The target was the spindle assembly abnormal protein 6 N-terminal domain-containing protein from Oomycota.

Target sequence: MPQQVGTLEAIKVKILILGDDADIHAVKVELSTESDLFFLYVHTCDVDAFHVMQDQQKLMIEFADYANVLIRMLNNCIKEPHNHLAVYLMQADGRARLDFIQNMEYKFVELLSVDFLRVTEDAIRQHISFRYNSMKSRLQVLQTRLHEVSSIVKTKNPSLLLQLQKTGSASNPSKSRYLTH

Starting minibinder: MSAAEVLRRYLARVREEQAARGEGRVYPAQVIPLRDPDTGEPVGLYLWDKPVDEATLEELEAIFRENGLDR

The predicted pose of the binder on its target:
Amino acid sequence: MPQQVGTLEAIKVKILILGDDADIHAVKVELSTESDLFFLYVHTCDVDAFHVMQDQQKLMIEFADYANVLIRMLNNCIKEPHNHLAVYLMQADGRARLDFIQNMEYKFVELLSVDFLRVTEDAIRQHISFRYNSMKSRLQVLQTRLHEVSSIVKTKNPSLLLQLQKTGSASNPSKSRYLTH
Amino acid sequence: MSAAEVLRRYLARVREEQAARGEGRVYPAQVIPLRDPDTGEPVGLYLWDKPVDEATLEELEAIFRENGLDR
């Protein structure tokens, strides 16, 4: 949940191209934060939606370039924040809009507006449950594979297994992050 | 014009547009690019989850000032 107090949180921006390099069907952008699993906004743009946006905003880009343009605009905001702003506007009904603004000598210019929708709580719960179960299954597979590799190493080279365990290749990166600082 | 002044003017325009459409309420606005507080380098996108009003604008302007975006 967004907190009741305004705080600064890093937004994770995930840009997905749906289709293949020769035949892009859609561009999808997901905005999320680490602190609130229920903060999830999605923009999906297929060719037809892109043409509507292109006409409405007078864009001089083609659909094939759209994902790259989005990446460049985001990077400009990071690299040149004096000249490039991104403003995210949310409404109570779940509509939102990301506006890219260029600061110019005599004016500022709205370069692109991207419409987002908040993913419903039920859809988020299903998404989280699916991802949790998928990650749990992957963990079980990796644990099984690790046991198989460890057994092979134990039979063929016991001193190597002891080495790996001594050098902190014992398995817990979270434990490593925790230990000092 | 500074990035902070652009933000102020842009958010004021958004509030006027929303009022003219009869939507009635200024919705939360979020300013996205900020500097890494540890390194001072520009970093990714930041979320500001508060309604846009005078107090929120003052807070956003202060954040911009702390990051050198008010000049």
């Amino acid at each position: 949940m967004p907190q009741q107090v305004g705080t600064l949180e890093a937004i994770k921006v995930k840009i997905l191209i749906l289709g293949d390099d020769a035949d892009i069907h859609a561009v999808k952008v997901e905005l999320s934060t680490e602190s609130d699993l229920f903060f999830l906004y999605v923009h999906t743009c297929d060719v037809d939606a892109f043409h509507v946006m292109q006409d409405q905003q007078k864009l001089m880009i083609e659909f094939a370039d759209y994902a790259n343009v989005l990446i460049r605009m985001l990077n400009n905001c990071i690299k040149e924040p004096h000249n490039h702003l991104a403003v995210y506007l949310m409404q109570a009904d779940g509509r939102a809009r990301l506006d890219f603004i260029q600061n110019m000598e005599y004016k500022f210019v709205e370069l692109l507006s991207v419409d987002f929708l908040r993913v419903t709580e039920d859809a988020i719960r299903q998404h989280i449950s699916f991802r949790y179960n998928s990650m749990k299954s992957r963990l079980q597979v990796l644990q099984t594979r690790l046991h198989e590799v460890s057994s092979i190493v134990k039979t063929k080279n016991p001193s190597l297994l002891l080495q790996l365990q001594k050098t902190g290749s014992a398995s817990n990166p979270s434990k490593s992050r925790y230990l000092t600082h | 014009m500074s990035a902070a002044e652009v933000l102020r003017r842009y958010l004021a325009r958004v509030r006027e547009e929303q009022a003219a459409r009869g939507e009635g309420r200024v919705y939360p606005a979020q300013v996205i690019p900020l500097r890494d507080p540890d390194t001072g380098e520009p970093v990714g996108l930041y979320l500001w989850d508060k309604p846009v009003d005078e107090a929120t604008l003052e807070e956003l302007e202060a954040i911009f000032r702390e990051n050198g975006l008010d000049r």

Every structure and every effect on binding described here was computed, not measured.

## Step 1: Glu23, Leu45, Tyr46

The binder received glutamine in place of Glu23, arginine in place of Leu45 and isoleucine in place of Tyr46. The predicted loss was large, and the starting design remained the running best. The variant could not be placed reliably on the target. Leu45 had packed against target Ile11 and paired with its backbone, so a charge there may have fitted poorly, though no edit was isolated.

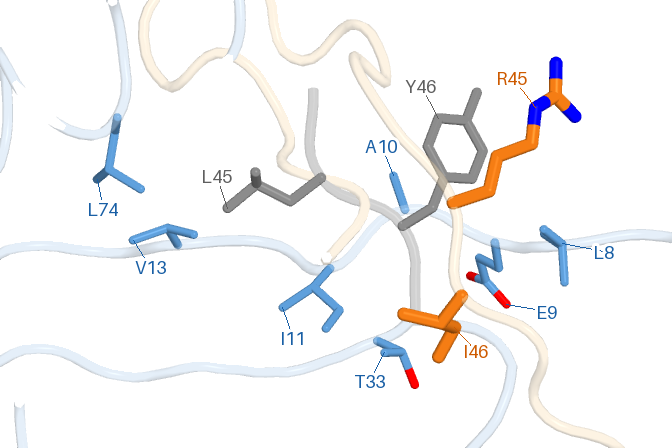
Isoleucine in place of Tyr46 and arginine in place of Leu45 near target Leu8 to Ile11, with old side chains gray, new ones orange and target residues blue. Throughout, dashed lines are the polar contacts of just the one model drawn; the text goes by what most predictions agree on, which may be fewer bonds.

## Step 2: Glu23, Gln30, Tyr46

Leucine in place of Glu23, isoleucine in place of Gln30 and glutamate in place of Tyr46 improved predicted binding and were carried forward. Glu46 kept the tyrosine's contacts with target Leu8, Glu9 and Ala10, while Leu23 and Ile30 had little or no contact. Binder Leu7 and Ile32 newly met target Leu85 and Leu8, respectively, perhaps outweighing packing lost around target Gly6.

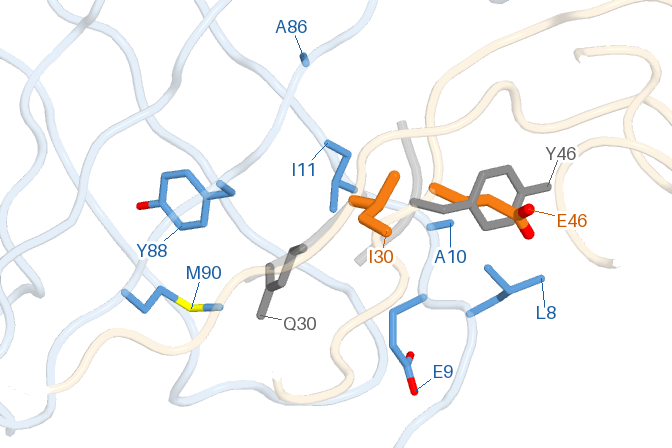
Glutamate in place of Tyr46 and isoleucine in place of Gln30, with target Leu8, Glu9, Ala10 and Ala86.

## Step 3: Leu7, Tyr10, Leu47

With methionine in place of Leu7, phenylalanine in place of Tyr10 and proline in place of Leu47, the modelled interaction became much weaker, and the edits were dropped. No dependable binding arrangement emerged. Proline lacks an amide hydrogen and may have disrupted Leu47's backbone pairing with target Glu9.

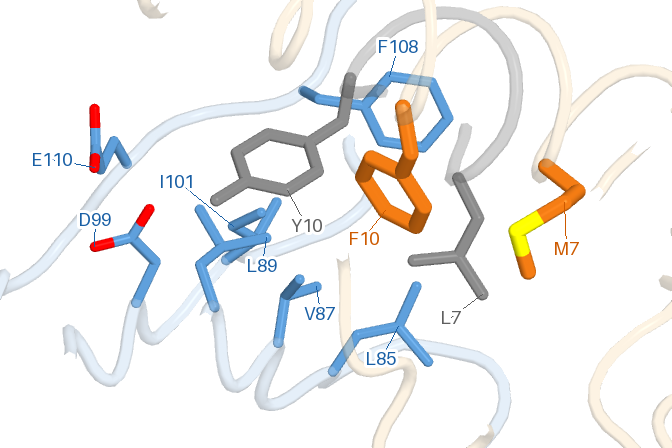
Phenylalanine in place of Tyr10 and methionine in place of Leu7, with target Leu85, Val87 and Asp99.

## Step 4: Gly44

Tryptophan in place of Gly44 was predicted to be strongly deleterious and was discarded. The glycine had just grazed target Ile78, and the variant's placement was uncertain. There was probably no room for so large a ring.

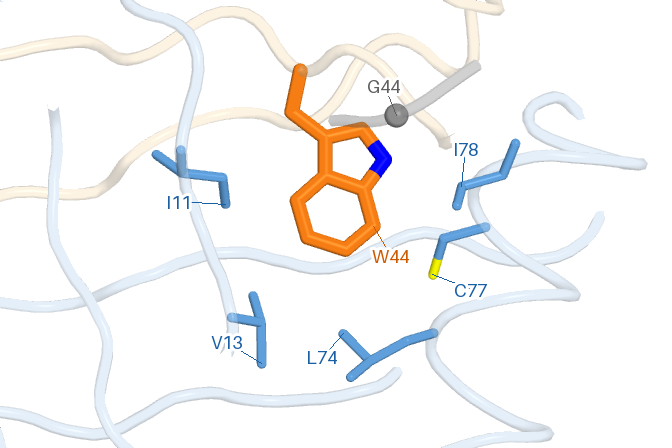
Tryptophan in place of Gly44, laid onto the earlier pose beside target Leu74, Cys77 and Ile78.

## Step 5: Asp49, Ala55, Leu69

Threonine in place of Asp49, isoleucine in place of Ala55 and valine in place of Leu69 gave a large predicted gain and a new running best. Where Asp49 had only brushed target Thr7, Thr49 paired with the backbone of target Gly6. Val69 stayed against target Pro81 and added a hydrogen bond from its backbone to target His82, while Ile55 made no lasting contact. The added bonds plausibly contributed, but the edits shared the credit.

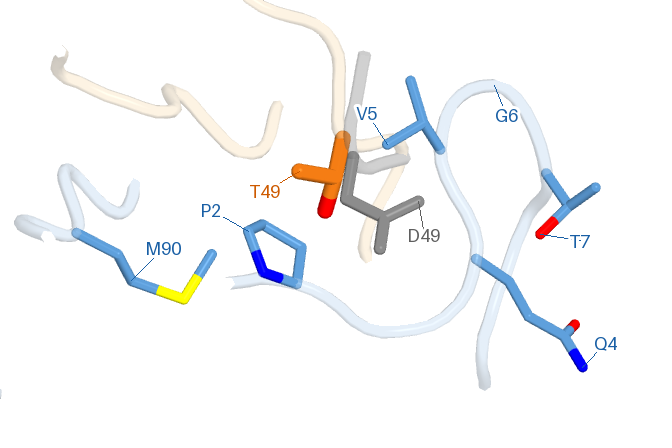
Threonine in place of Asp49, with target Val5, Gly6 and Thr7.

## Step 6: Tyr10, Arg13

Serine in place of Tyr10 and valine in place of Arg13 sharply reduced predicted binding and were not kept. The complex could not be modelled with confidence. Tyr10 had covered target Val87, Ile101 and Phe108 and hydrogen-bonded to target Asp99, while Arg13 had formed a salt bridge with target Glu110. Small, uncharged replacements presumably filled neither role.

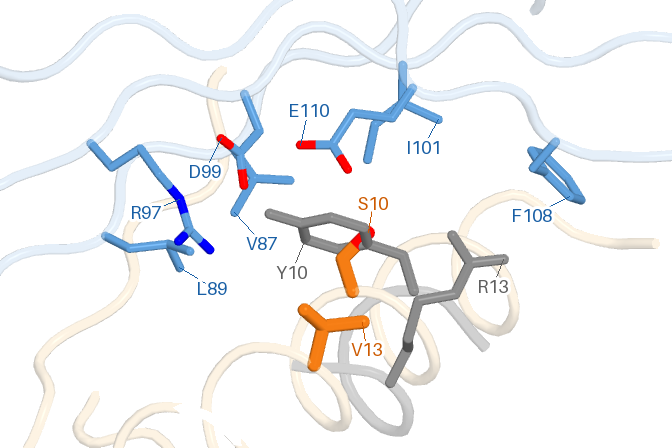
Serine in place of Tyr10 and valine in place of Arg13, with target Asp99, Phe108 and Glu110.

## Step 7: Glu17, Val43

Alanine in place of both Glu17 and Val43 was expected to hurt, so the running best stood. Ala17 gave up a salt bridge with target Arg97, the likelier cause, since either residue at binder position 43 only skimmed target Ile78.

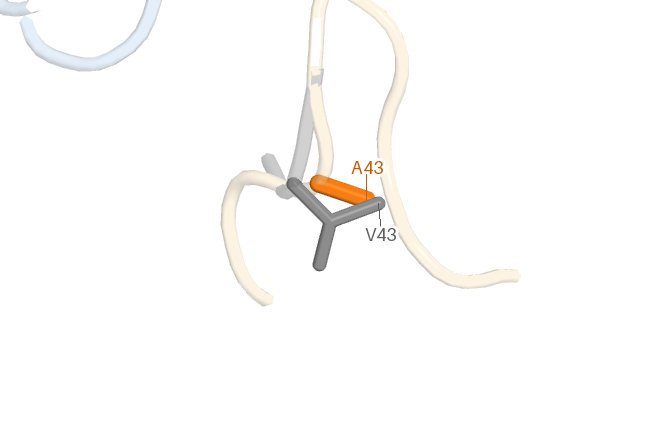
Alanine in place of Val43, with no target residue close enough to draw.

## Step 8: Leu7, Ala29, Pro42

Tryptophan in place of Leu7, methionine in place of Ala29 and leucine in place of Pro42 brought a large predicted loss and were set aside. The binder shifted: its residue 29 paired with the backbone of target Ala86 instead of Tyr88, Trp7 left target Val87, and Leu42 lost target Ile78. The extra bulk may have pushed the strand out of register.

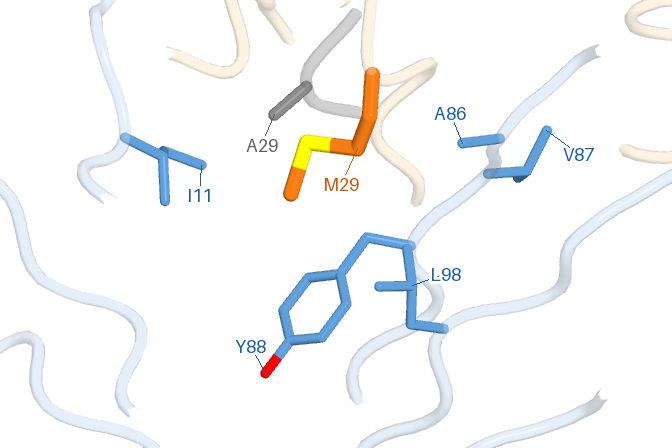
Methionine in place of Ala29 near target Ala86 and Tyr88, with the old binder laid onto the new pose.

## Step 9: Tyr10, Val31, Leu47

Tryptophan in place of Tyr10, alanine in place of Val31 and valine in place of Leu47 weakened the modelled interaction, and none was retained. All three positions kept their hydrogen bonds, but Trp10 lost target Val87 and Phe108, and Val47 lost target Phe39 and Tyr88. Poorer hydrophobic packing seemed the likely cost.

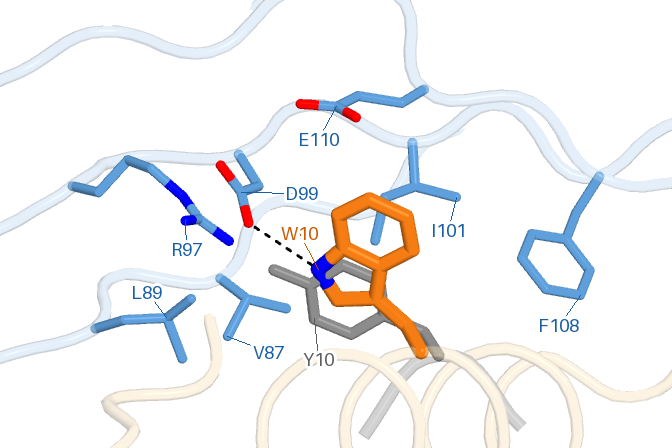
Tryptophan in place of Tyr10, with target Val87, Asp99, Ile101 and Phe108.

## Step 10: Pro33, Thr49

With valine in place of both Pro33 and Thr49, predicted binding was greatly reduced, and the running best held. Val33 met target Ile78 rather than Pro81, while Val49 kept its backbone bond and reached target Met90. Binder Leu7, Ile30 and Ile32 lost some packing, but the contacts did not clearly explain so large an effect.

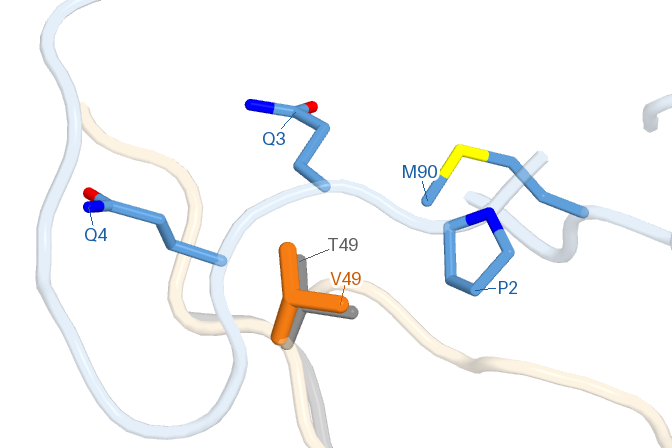
Valine in place of Thr49, with target Gln3, Gln4 and Met90.

## Step 11: Val6, Glu46, Leu47

Threonine in place of Val6, aspartate in place of Glu46 and arginine in place of Leu47 were expected to hurt badly and were dropped. Thr6 added a hydrogen bond to target Asn103. Arg47 traded backbone pairing with target Glu9 for a salt bridge, and Asp46 bonded to that residue's backbone but stopped packing against it and target Ala10. The new polar contacts apparently could not replace strand pairing and packing.

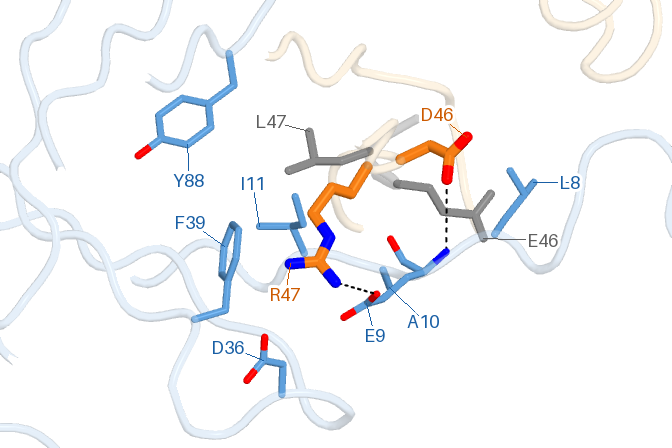
Arginine in place of Leu47 and aspartate in place of Glu46, with target Glu9, Ile11 and Phe39.

## Step 12: Asn67

Histidine in place of Asn67 was predicted to be beneficial and joined the running best. Both side chains only grazed target Leu8, suggesting an indirect effect. Binder Thr49 gained backbone pairing with target Thr7, although binder Trp48 lost its hydrogen bond to target Gly6.

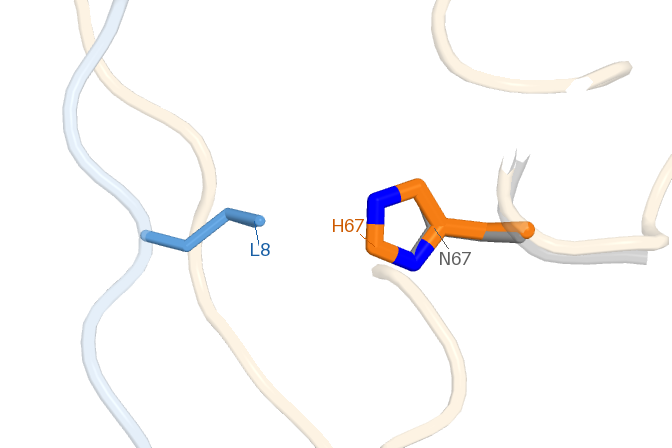
Histidine in place of Asn67, beside target Leu8.

## Step 13: Val6, Glu46, Asp70

Isoleucine in place of Val6, alanine in place of Glu46 and asparagine in place of Asp70 produced a predicted loss and were discarded. Ile6 kept the valine's partners. Ala46, however, no longer reached target Glu9 or Ala10, and Asn70 lost a hydrogen bond to target His82; either could have mattered.

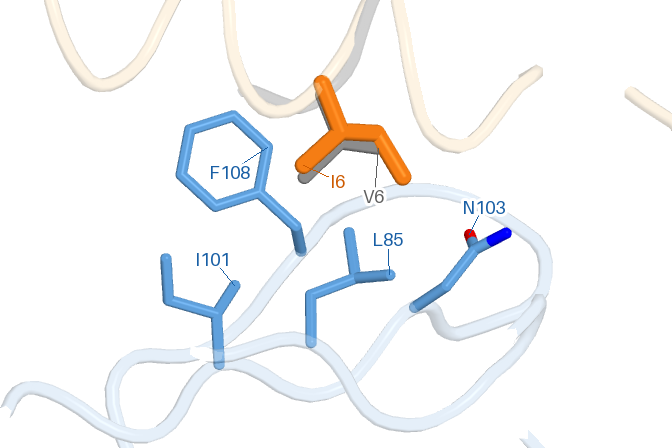
Isoleucine in place of Val6, with target Leu85, Asn103 and Phe108.

## Step 14: Pro28, Ile32

Alanine in place of Pro28 and leucine in place of Ile32 strengthened the modelled interaction, and both were kept. Neither position had much contact before or after. Binder Leu23 and Ala29 gained packing with target Gln91 and Tyr88, respectively, while binder Leu47 lost target Phe39 and Tyr88. Removing the proline may have let its strand settle, though the edits were not separated.

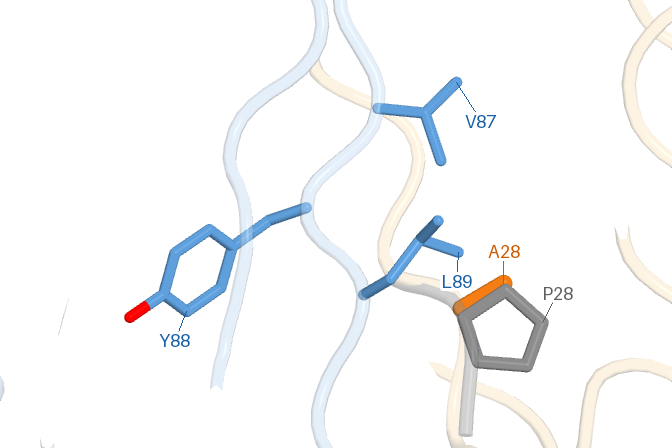
Alanine in place of Pro28, with target Val87, Tyr88 and Leu89.

## Step 15: Tyr10, Tyr27

Phenylalanine in place of Tyr10 and isoleucine in place of Tyr27 left predicted binding essentially unchanged, and the running best stayed. Phe10 kept the ring's packing without the hydrogen bond to target Asp99, and Ile27 preserved pairing and packing with target Met90. The Tyr10 hydroxyl thus seemed dispensable, which pointed to the other edits in step 3.

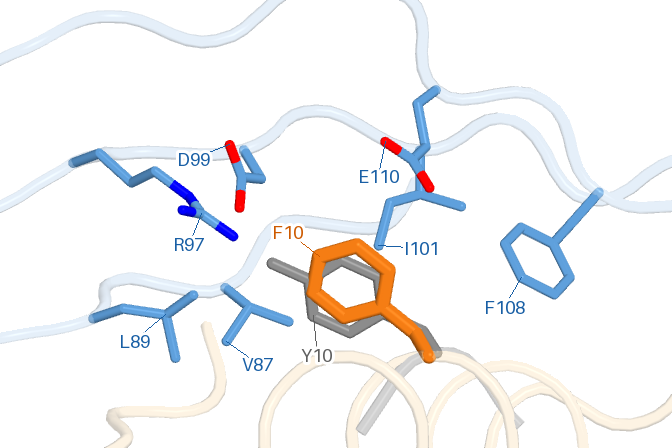
Phenylalanine in place of Tyr10, with target Val87, Asp99, Ile101 and Phe108.

## The resulting design

The overall best combined steps 2, 5, 12 and 14, giving a confidently modelled interface and a large predicted gain over the start.

Final sequence: MSAAEVLRRYLARVREEQAARGLGRVYAAIVLPLRDPDTGEPVGLELWTKPVDEITLEELEAIFREHGVDR

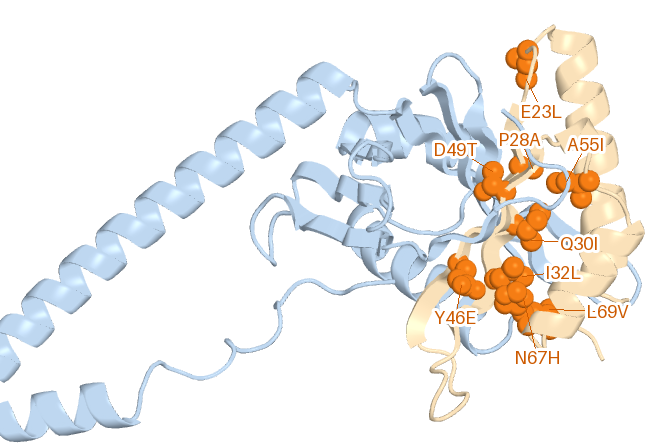
The final complex, with the target pale blue, the binder pale orange and side chains that differ from the start as orange spheres.

## What this target wants

The predictions favored a binder that paired backbones with two target strands. Binder Tyr27, Ala29 and Val31 ran along target Met90, Tyr88 and Ala86, while binder Leu45, Leu47 and Thr49 ran along target Ile11, Glu9 and Thr7. In these binder strands, the preferred designs had small residues at 29 and 44, leucines at 45 and 47, and a side chain at 46 long enough to span target Leu8 to Ala10.

On the binder's first helix, they favored aliphatic residues at 6 and 7 against target Leu85, tyrosine or phenylalanine at 10, and Arg13 and Glu17 opposite target Glu110 and Arg97.

Tryptophan at binder position 44 was the clearest thing to avoid. Combined edits also argued, less directly, against arginine at 45 or 47, proline at 47, added bulk at 7 and 29, replacing Pro33, and removing the helix's salt bridges.